Designing a minibinder against a DUF2829 domain-containing protein

The target is a DUF2829 domain-containing protein from the Rhizobium/Agrobacterium group, and the sequence used here may be one domain of it. Its site combines strands rich in aromatic side chains, a largely aliphatic helical patch and neighbouring loops.

Target sequence: MAERQKTFGEALEALMGGQCVRRAGWNGKGMFVYRHVFAPAAVPGIVLDGSAVSFASTFVLFTAQKVHQPGWNASQPDMHATDWEILSAVDILASQV

Starting binder, 63 residues: GTYSMVIEVPEEDYEIARDFLDSLLDRLLEELGDPDAEYEMTVEKNEAEDGEDTYTITLKVEN

Folding the sequences together gives this model.
Amino acid sequence: MAERQKTFGEALEALMGGQCVRRAGWNGKGMFVYRHVFAPAAVPGIVLDGSAVSFASTFVLFTAQKVHQPGWNASQPDMHATDWEILSAVDILASQV
Amino acid sequence: GTYSMVIEVPEEDYEIARDFLDSLLDRLLEELGDPDAEYEMTVEKNEAEDGEDTYTITLKVEN
Repeated sequence: MAERQKTFGEALEALMGGQCVRRAGWNGKGMFVYRHVFAPAAVPGIVLDGSAVSFASTFVLFTAQKVHQPGWNASQPDMHATDWEILSAVDILASQV
Repeated sequence: GTYSMVIEVPEEDYEIARDFLDSLLDRLLEELGDPDAEYEMTVEKNEAEDGEDTYTITLKVEN
């Protein structure tokens, strides 16, 4: 299966399926985006009796500085790009060397 | 093979980073397909004097 030269639509489908994606053109070494789904949790000061609160899912950018930045939004160039890549776990961990 | 990742995050990002590493580990073990693969995930809390505490999460896998 080809993992390179994907459209944004293909990258988005991969993200929703729990895979990590990046663009070949990104300058940051080892950067990628993934989707995080929050488990419902009690939030002190928001709910009365410890009832769980649900949170919307978010996309997270893993930066070149190895920081997880929730709230990544695709830019217009990202949405028009055709250099998206879908990463395997081996690909992600190999980039850490 | 040997695979590793070390992540340091502030407390507010701990659950996101931990869930990511759990999922990454599961996917890695599936990709390797080696029932003899060994893995370790450790968490260390780093207490700060000024500023927010951080957590260091280490994932190591050998097969």

The binder meets this site with its first strand and first helix. Each variant is made from and compared with the current lead, initially the starting design. All structures and outcomes are computed, and none is confirmed by experiment.

1. Phe20, on the binder's helix, rests against target Cys20, Phe32, Tyr34 and His68. What happens on mutating phenylalanine 20 to tryptophan? Result: The variant underperforms in silico and has no reliable modelled placement on the target. Tryptophan is still aromatic, so its larger double ring may simply fit this space poorly.

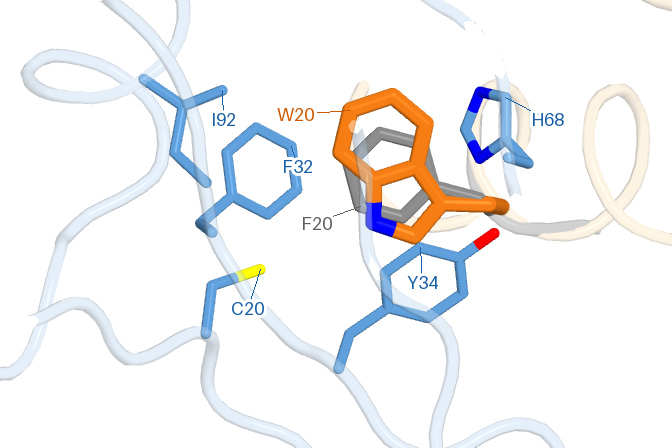
Phenylalanine 20 to tryptophan, with the old side chain gray, the new one orange, and target Cys20, Phe32, Tyr34, His68 and Ile92 blue. The close-ups each come from a single predicted structure, whose polar contacts are dashed; only those that persist from model to model count as bonds in the text.

2. A turn earlier, binder Ile16 contacts target Tyr34, His36, Phe38 and Pro70. How does shortening isoleucine 16 to alanine affect the design? Result: Predicted affinity is lower, and the bound arrangement becomes uncertain. A lone methyl group probably cannot fill the space between these rings.

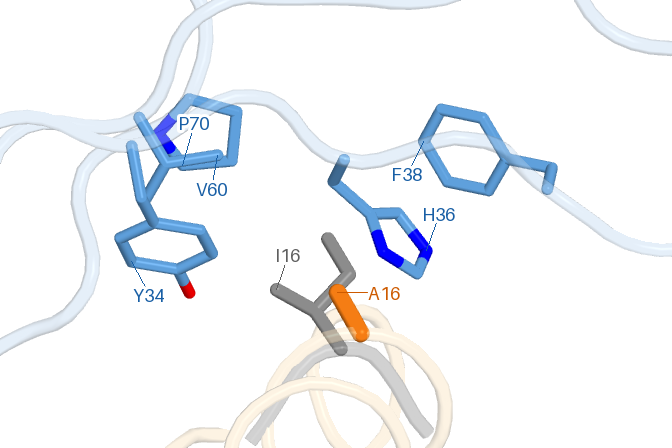
Isoleucine 16 to alanine, near target Tyr34, His36, Phe38, Val60 and Pro70.

3. Besides Phe20 at the aromatic patch, the binder's helix sets Leu28 against target Ala89, Val90 and Leu93. Binder Glu31 touches target Ser88 and Ala89 and hydrogen-bonds to the backbone of Ala89 and Val90. What follows from combining phenylalanine 20 to tryptophan, leucine 28 to arginine and glutamate 31 to arginine? Result: The variant comes out behind in the prediction, with no dependable contacts. The arginines could disrupt nonpolar packing and backbone bonding, but the tryptophan is unfavorable by itself, so their share is unknown.

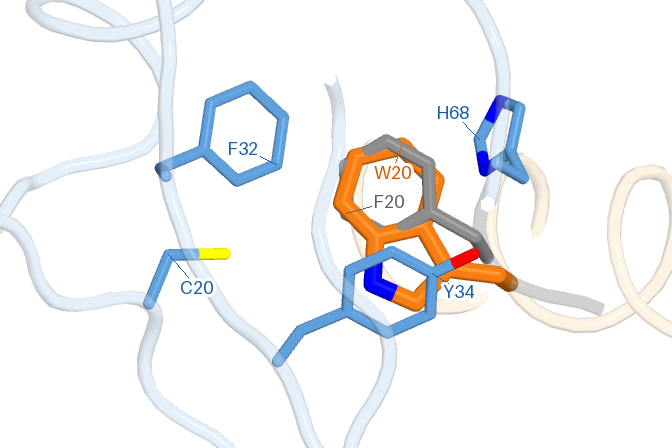
Phenylalanine 20 to tryptophan within the triple variant, beside target Cys20, Phe32, Tyr34 and His68.

4. On the binder's helix, Ala17 touches target His68, Leu24 lies against target Ala89, Ile92 and Leu93, and Arg27 hydrogen-bonds to the backbone of target Gly18. How do alanine 17 to isoleucine, leucine 24 to tyrosine and arginine 27 to lysine fare together? Result: The combination is predicted to be harmful, and the binder's position is unresolved. Two enlarged side chains may crowd the interface, though no single mutation can be blamed.

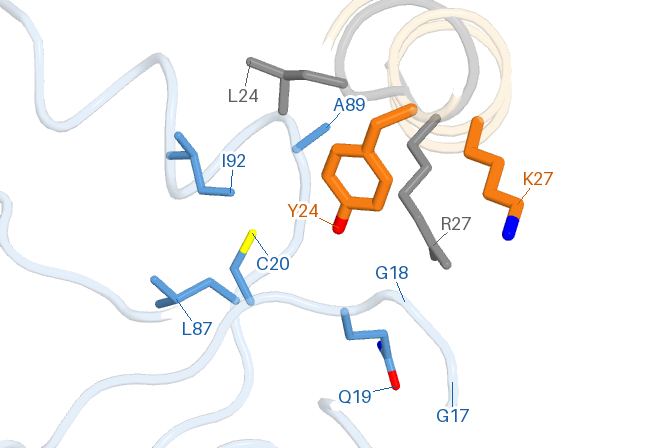
Leucine 24 to tyrosine and arginine 27 to lysine, near target Gly18, Cys20, Ala89 and Ile92.

5. Binder Phe20 meets the target's aromatic patch, Leu24 its helix, and Glu31 the backbone at that helix's start. What is the effect of phenylalanine 20 to valine, leucine 24 to isoleucine and glutamate 31 to isoleucine? Result: This variant is expected to be a weaker binder, and it yields no trustworthy complex. It gives up a ring and a hydrogen-bond acceptor while putting three beta-branched residues in a helix, any of which might contribute.

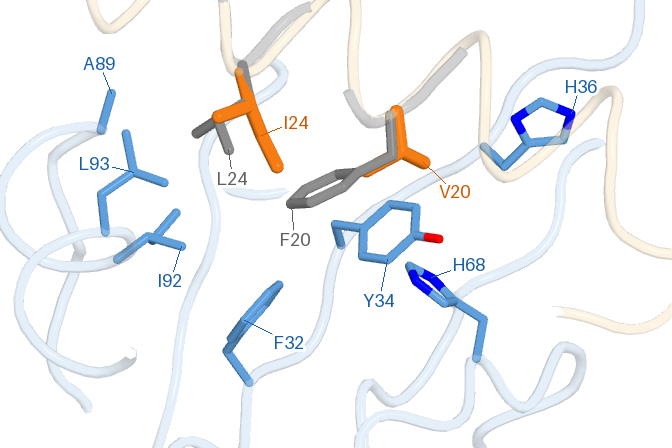
Phenylalanine 20 to valine and leucine 24 to isoleucine, near target Phe32, Tyr34, His68, Ile92 and Leu93.

6. What if the binder's ring facing target Cys20, Phe32, Tyr34 and His68 gives way to a charge, by mutating phenylalanine 20 to arginine? Result: Predicted affinity is lower, with no settled binding geometry. Arginine can stack on aromatic rings, but burying its charge is probably costly. Taken with the tryptophan result, this suggests that both shape and nonpolar character matter here.

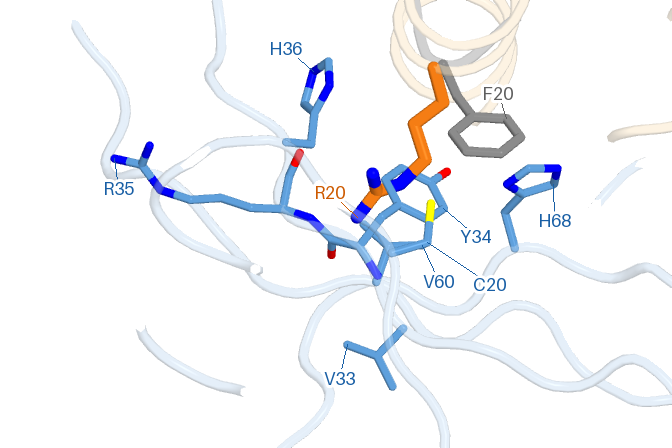
Phenylalanine 20 to arginine, near target Cys20, Tyr34, His36, Val60 and His68.

7. Binder Leu24 nestles among target Ala89, Ile92 and Leu93. What does leucine 24 to aspartate do? Result: The variant underperforms in silico and cannot be placed with confidence, so the starting design remains the current lead. A carboxylate would likely shed water here without finding a polar partner among these side chains.

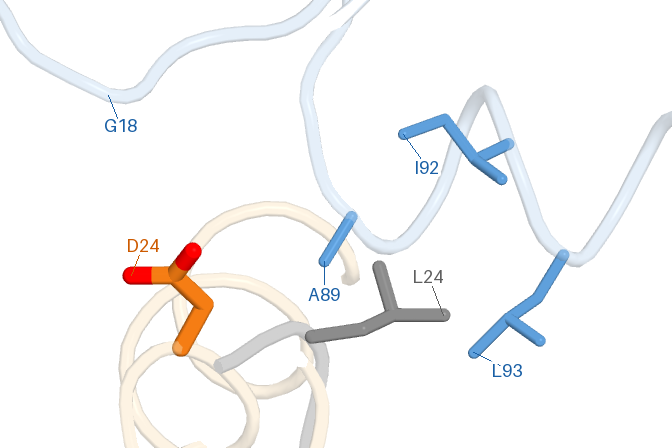
Leucine 24 to aspartate, with target Gly18, Ala89, Ile92 and Leu93.

8. Asp19 on the binder's helix touches target His36, while binder Leu21, on the same helix, and Glu47, in a loop, make no consistent target contact. How do aspartate 19 to threonine, leucine 21 to methionine and glutamate 47 to proline perform together? Result: The variant comes out ahead in the prediction, and all three mutations pass into the current lead. Thr19 keeps the His36 contact, Met21 and Pro47 stay out of the interface, and binder Met5 now reaches target Phe62. Threonine might sit better against the histidine, or proline might stiffen the loop, but their effects cannot be separated.

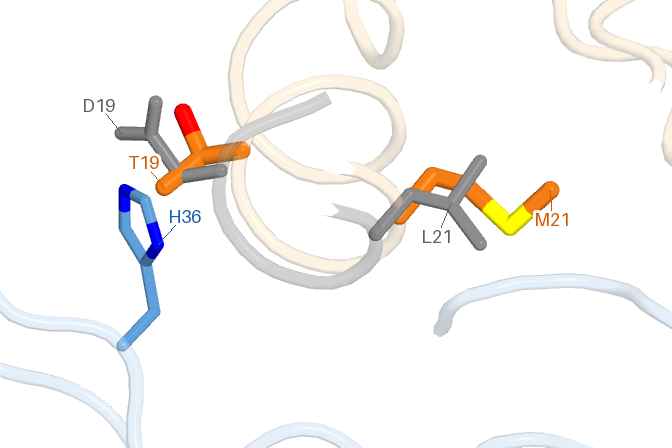
Aspartate 19 to threonine and leucine 21 to methionine, with target His36.

9. Binder Arg27 donates a hydrogen bond to the backbone of target Gly18. What comes of mutating arginine 27 to methionine? Result: The mutation is predicted to be harmless but offers no clear gain, and the current lead keeps arginine. Met27 only grazes target Gly18 and Ala89. The hydrogen bond apparently adds little, perhaps because water competes for it.

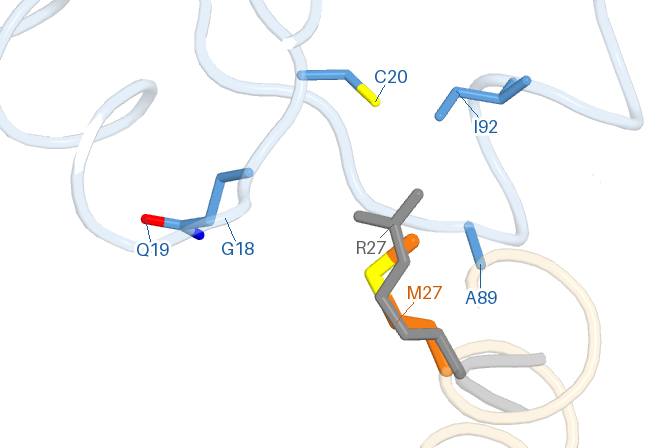
Arginine 27 to methionine, near target Gly18, Gln19, Cys20, Ala89 and Ile92.

10. In the current lead, Ile16 lies against target His36, Phe38 and Pro70. How does isoleucine 16 to alanine fare in this background? Result: Predicted affinity is far lower, and no reliable complex emerges. The same truncation has now set back two designs, supporting the inference that this position needs nonpolar bulk.

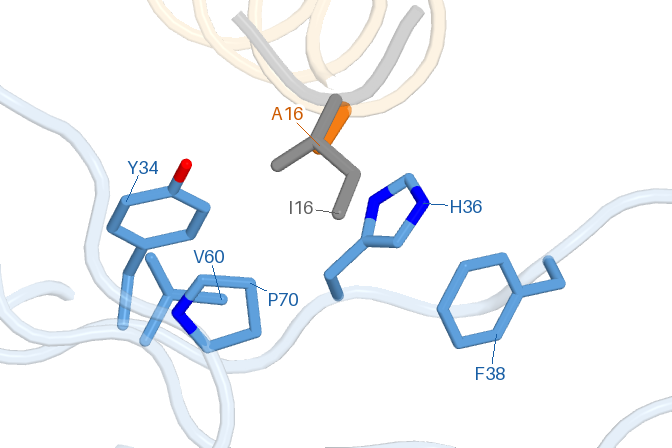
Isoleucine 16 to alanine, among target Tyr34, His36, Phe38, Val60 and Pro70.

11. On the binder's first strand, Ile7 contacts target Phe62 and His68. What happens with isoleucine 7 to phenylalanine? Result: The variant outperforms the current lead in silico by a wide margin and replaces it. Phe7 has the same two partners, while binder Phe20 loses its contact with target His68. A broad, flat ring probably fits against these two target rings better than a branched chain does.

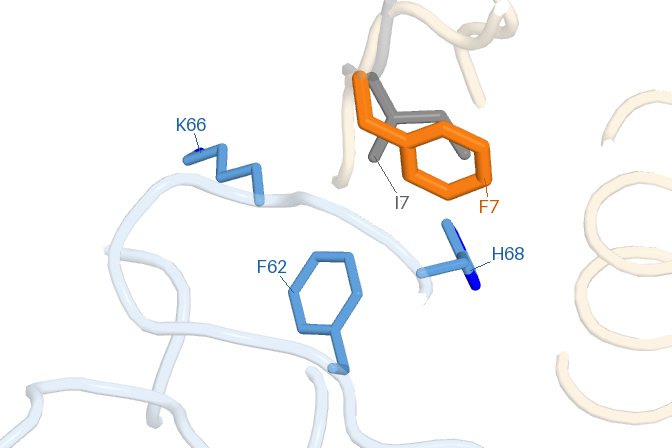
Isoleucine 7 to phenylalanine, with target Phe62, Lys66 and His68.

12. Binder Ala17 touches target His68, while binder Arg27 and Glu31 bond to the target backbone, the former at Gly18 and the latter at Ala89 and Val90. What follows from alanine 17 to glutamate, arginine 27 to leucine and glutamate 31 to lysine? Result: The variant is expected to be a much weaker binder, and its placement is uncertain. Since position 27 tolerates methionine, suspicion falls more on the new charge at 17 and on Lys31, which cannot accept hydrogen bonds as glutamate does. Neither is tested alone.

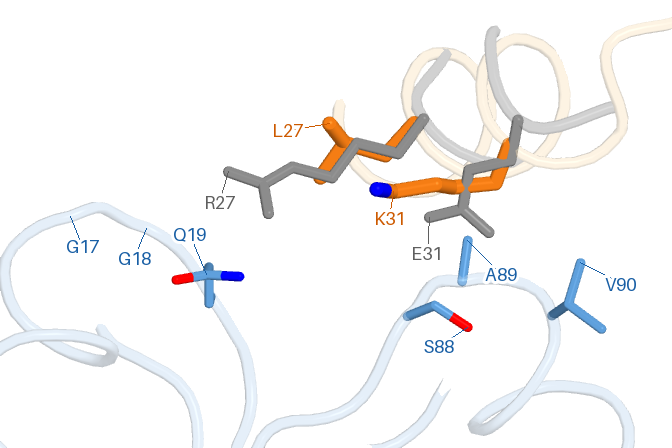
Glutamate 31 to lysine and arginine 27 to leucine, near target Gly18, Ser88, Ala89 and Val90.

13. Glu8, on the binder's first strand, just brushes target Lys66. What is the effect of glutamate 8 to isoleucine? Result: The variant comes out behind in the prediction. Ile8 makes no lasting target contact, although binder Ile16 picks up target Val60. A lost attraction to the lysine's charge is possible, but the contacts give no clear explanation.

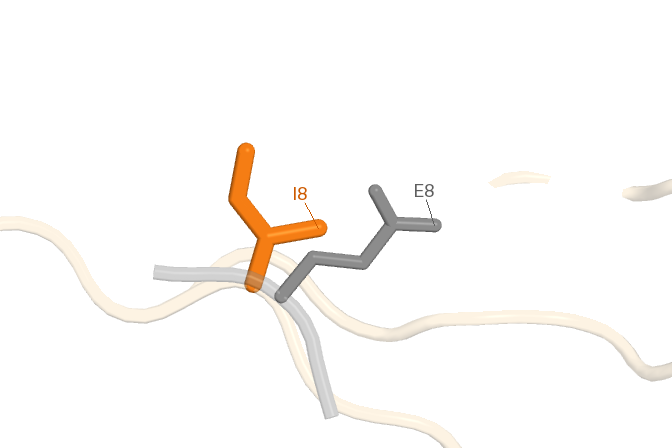
Glutamate 8 to isoleucine, with no target residue near enough to draw.

14. Binder Leu24 still faces target Ala89, Ile92 and Leu93. How does leucine 24 to tyrosine behave on its own? Result: It is predicted to be very harmful, leaving no well-defined bound arrangement. The long, hydroxyl-tipped ring is probably too bulky or polar for this patch. Together with the aspartate result, this points to a medium-sized aliphatic side chain.

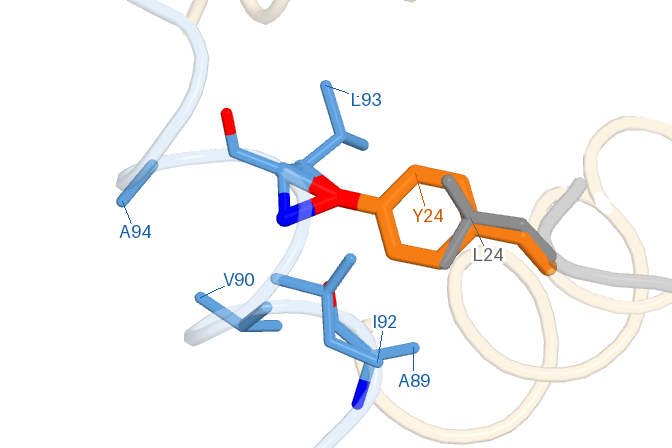
Leucine 24 to tyrosine, with target Ala89, Val90, Ile92, Leu93 and Ala94.

15. Tyr3, early in the binder's first strand, covers target Val90 and Leu93. What does tyrosine 3 to leucine do? Result: The variant underperforms badly in silico, and its contacts cannot be assigned reliably. Although leucine suits nonpolar neighbours, it may lack the reach and flat surface that the ring supplies.

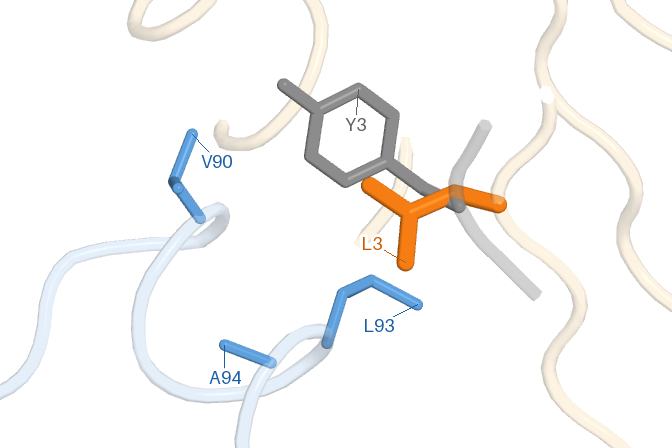
Tyrosine 3 to leucine, near target Val90, Leu93 and Ala94.

16. Val6, on the same binder strand, has only a glancing contact with target Lys66. How does valine 6 to threonine compare? Result: Predicted affinity is higher, and the variant becomes the current lead. Thr6 touches Lys66 just as lightly, so the contacts do not explain the gain. Threonine keeps a strand-friendly branched shape, and its hydroxyl may suit the edge of the interface.

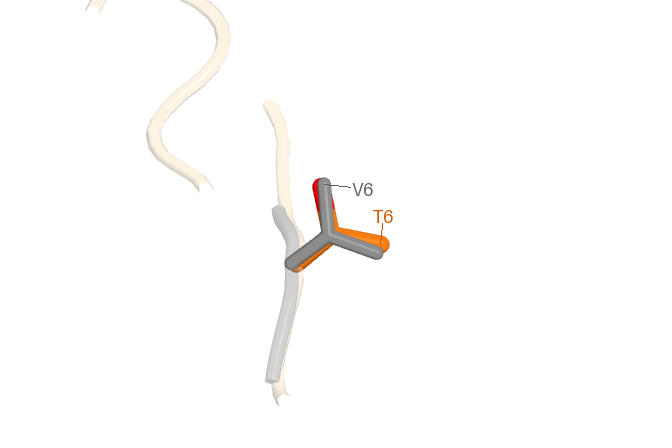
Valine 6 to threonine, with no target residue near enough to draw.

The best design overall is variant 16, which is expected to be a far stronger binder than the start. It carries valine 6 to threonine, isoleucine 7 to phenylalanine, aspartate 19 to threonine, leucine 21 to methionine and glutamate 47 to proline.

Final sequence: GTYSMTFEVPEEDYEIARTFMDSLLDRLLEELGDPDAEYEMTVEKNPAEDGEDTYTITLKVEN

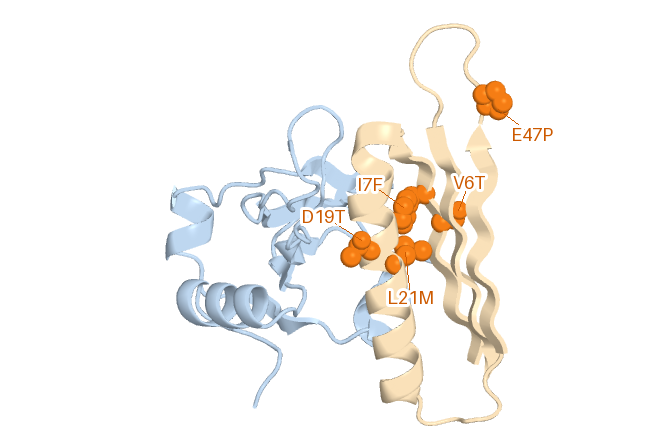
The whole final complex, with the target pale blue, the binder pale orange and the side chains that differ from the start as orange spheres.

Against this target, the predictions favor a closely fitted, mostly nonpolar face. Opposite the target's aromatic patch, they favor binder Phe7 against Phe62 and His68, binder Ile16 against Tyr34, His36, Phe38 and Pro70, and binder Phe20 against Cys20, Phe32 and Tyr34. Opposite the target's helix, they favor the binder's aromatic Tyr3 and aliphatic Leu24. Binder Met5, Val9, Ala17 and Leu28 add modelled packing and Glu31 adds backbone hydrogen bonds, though none of these is tested individually.

At the binder's rim, the predictions prefer threonine to valine at 6 and glutamate to isoleucine at 8, and accept arginine or methionine at 27. Thr19, Met21 and Pro47 are supported only as a group. The predictions argue against leucine at 3, alanine at 16, tryptophan or arginine at 20, and aspartate or tyrosine at 24, while the combined variants suggest caution about replacing Glu31 or placing charges at 17 and 28.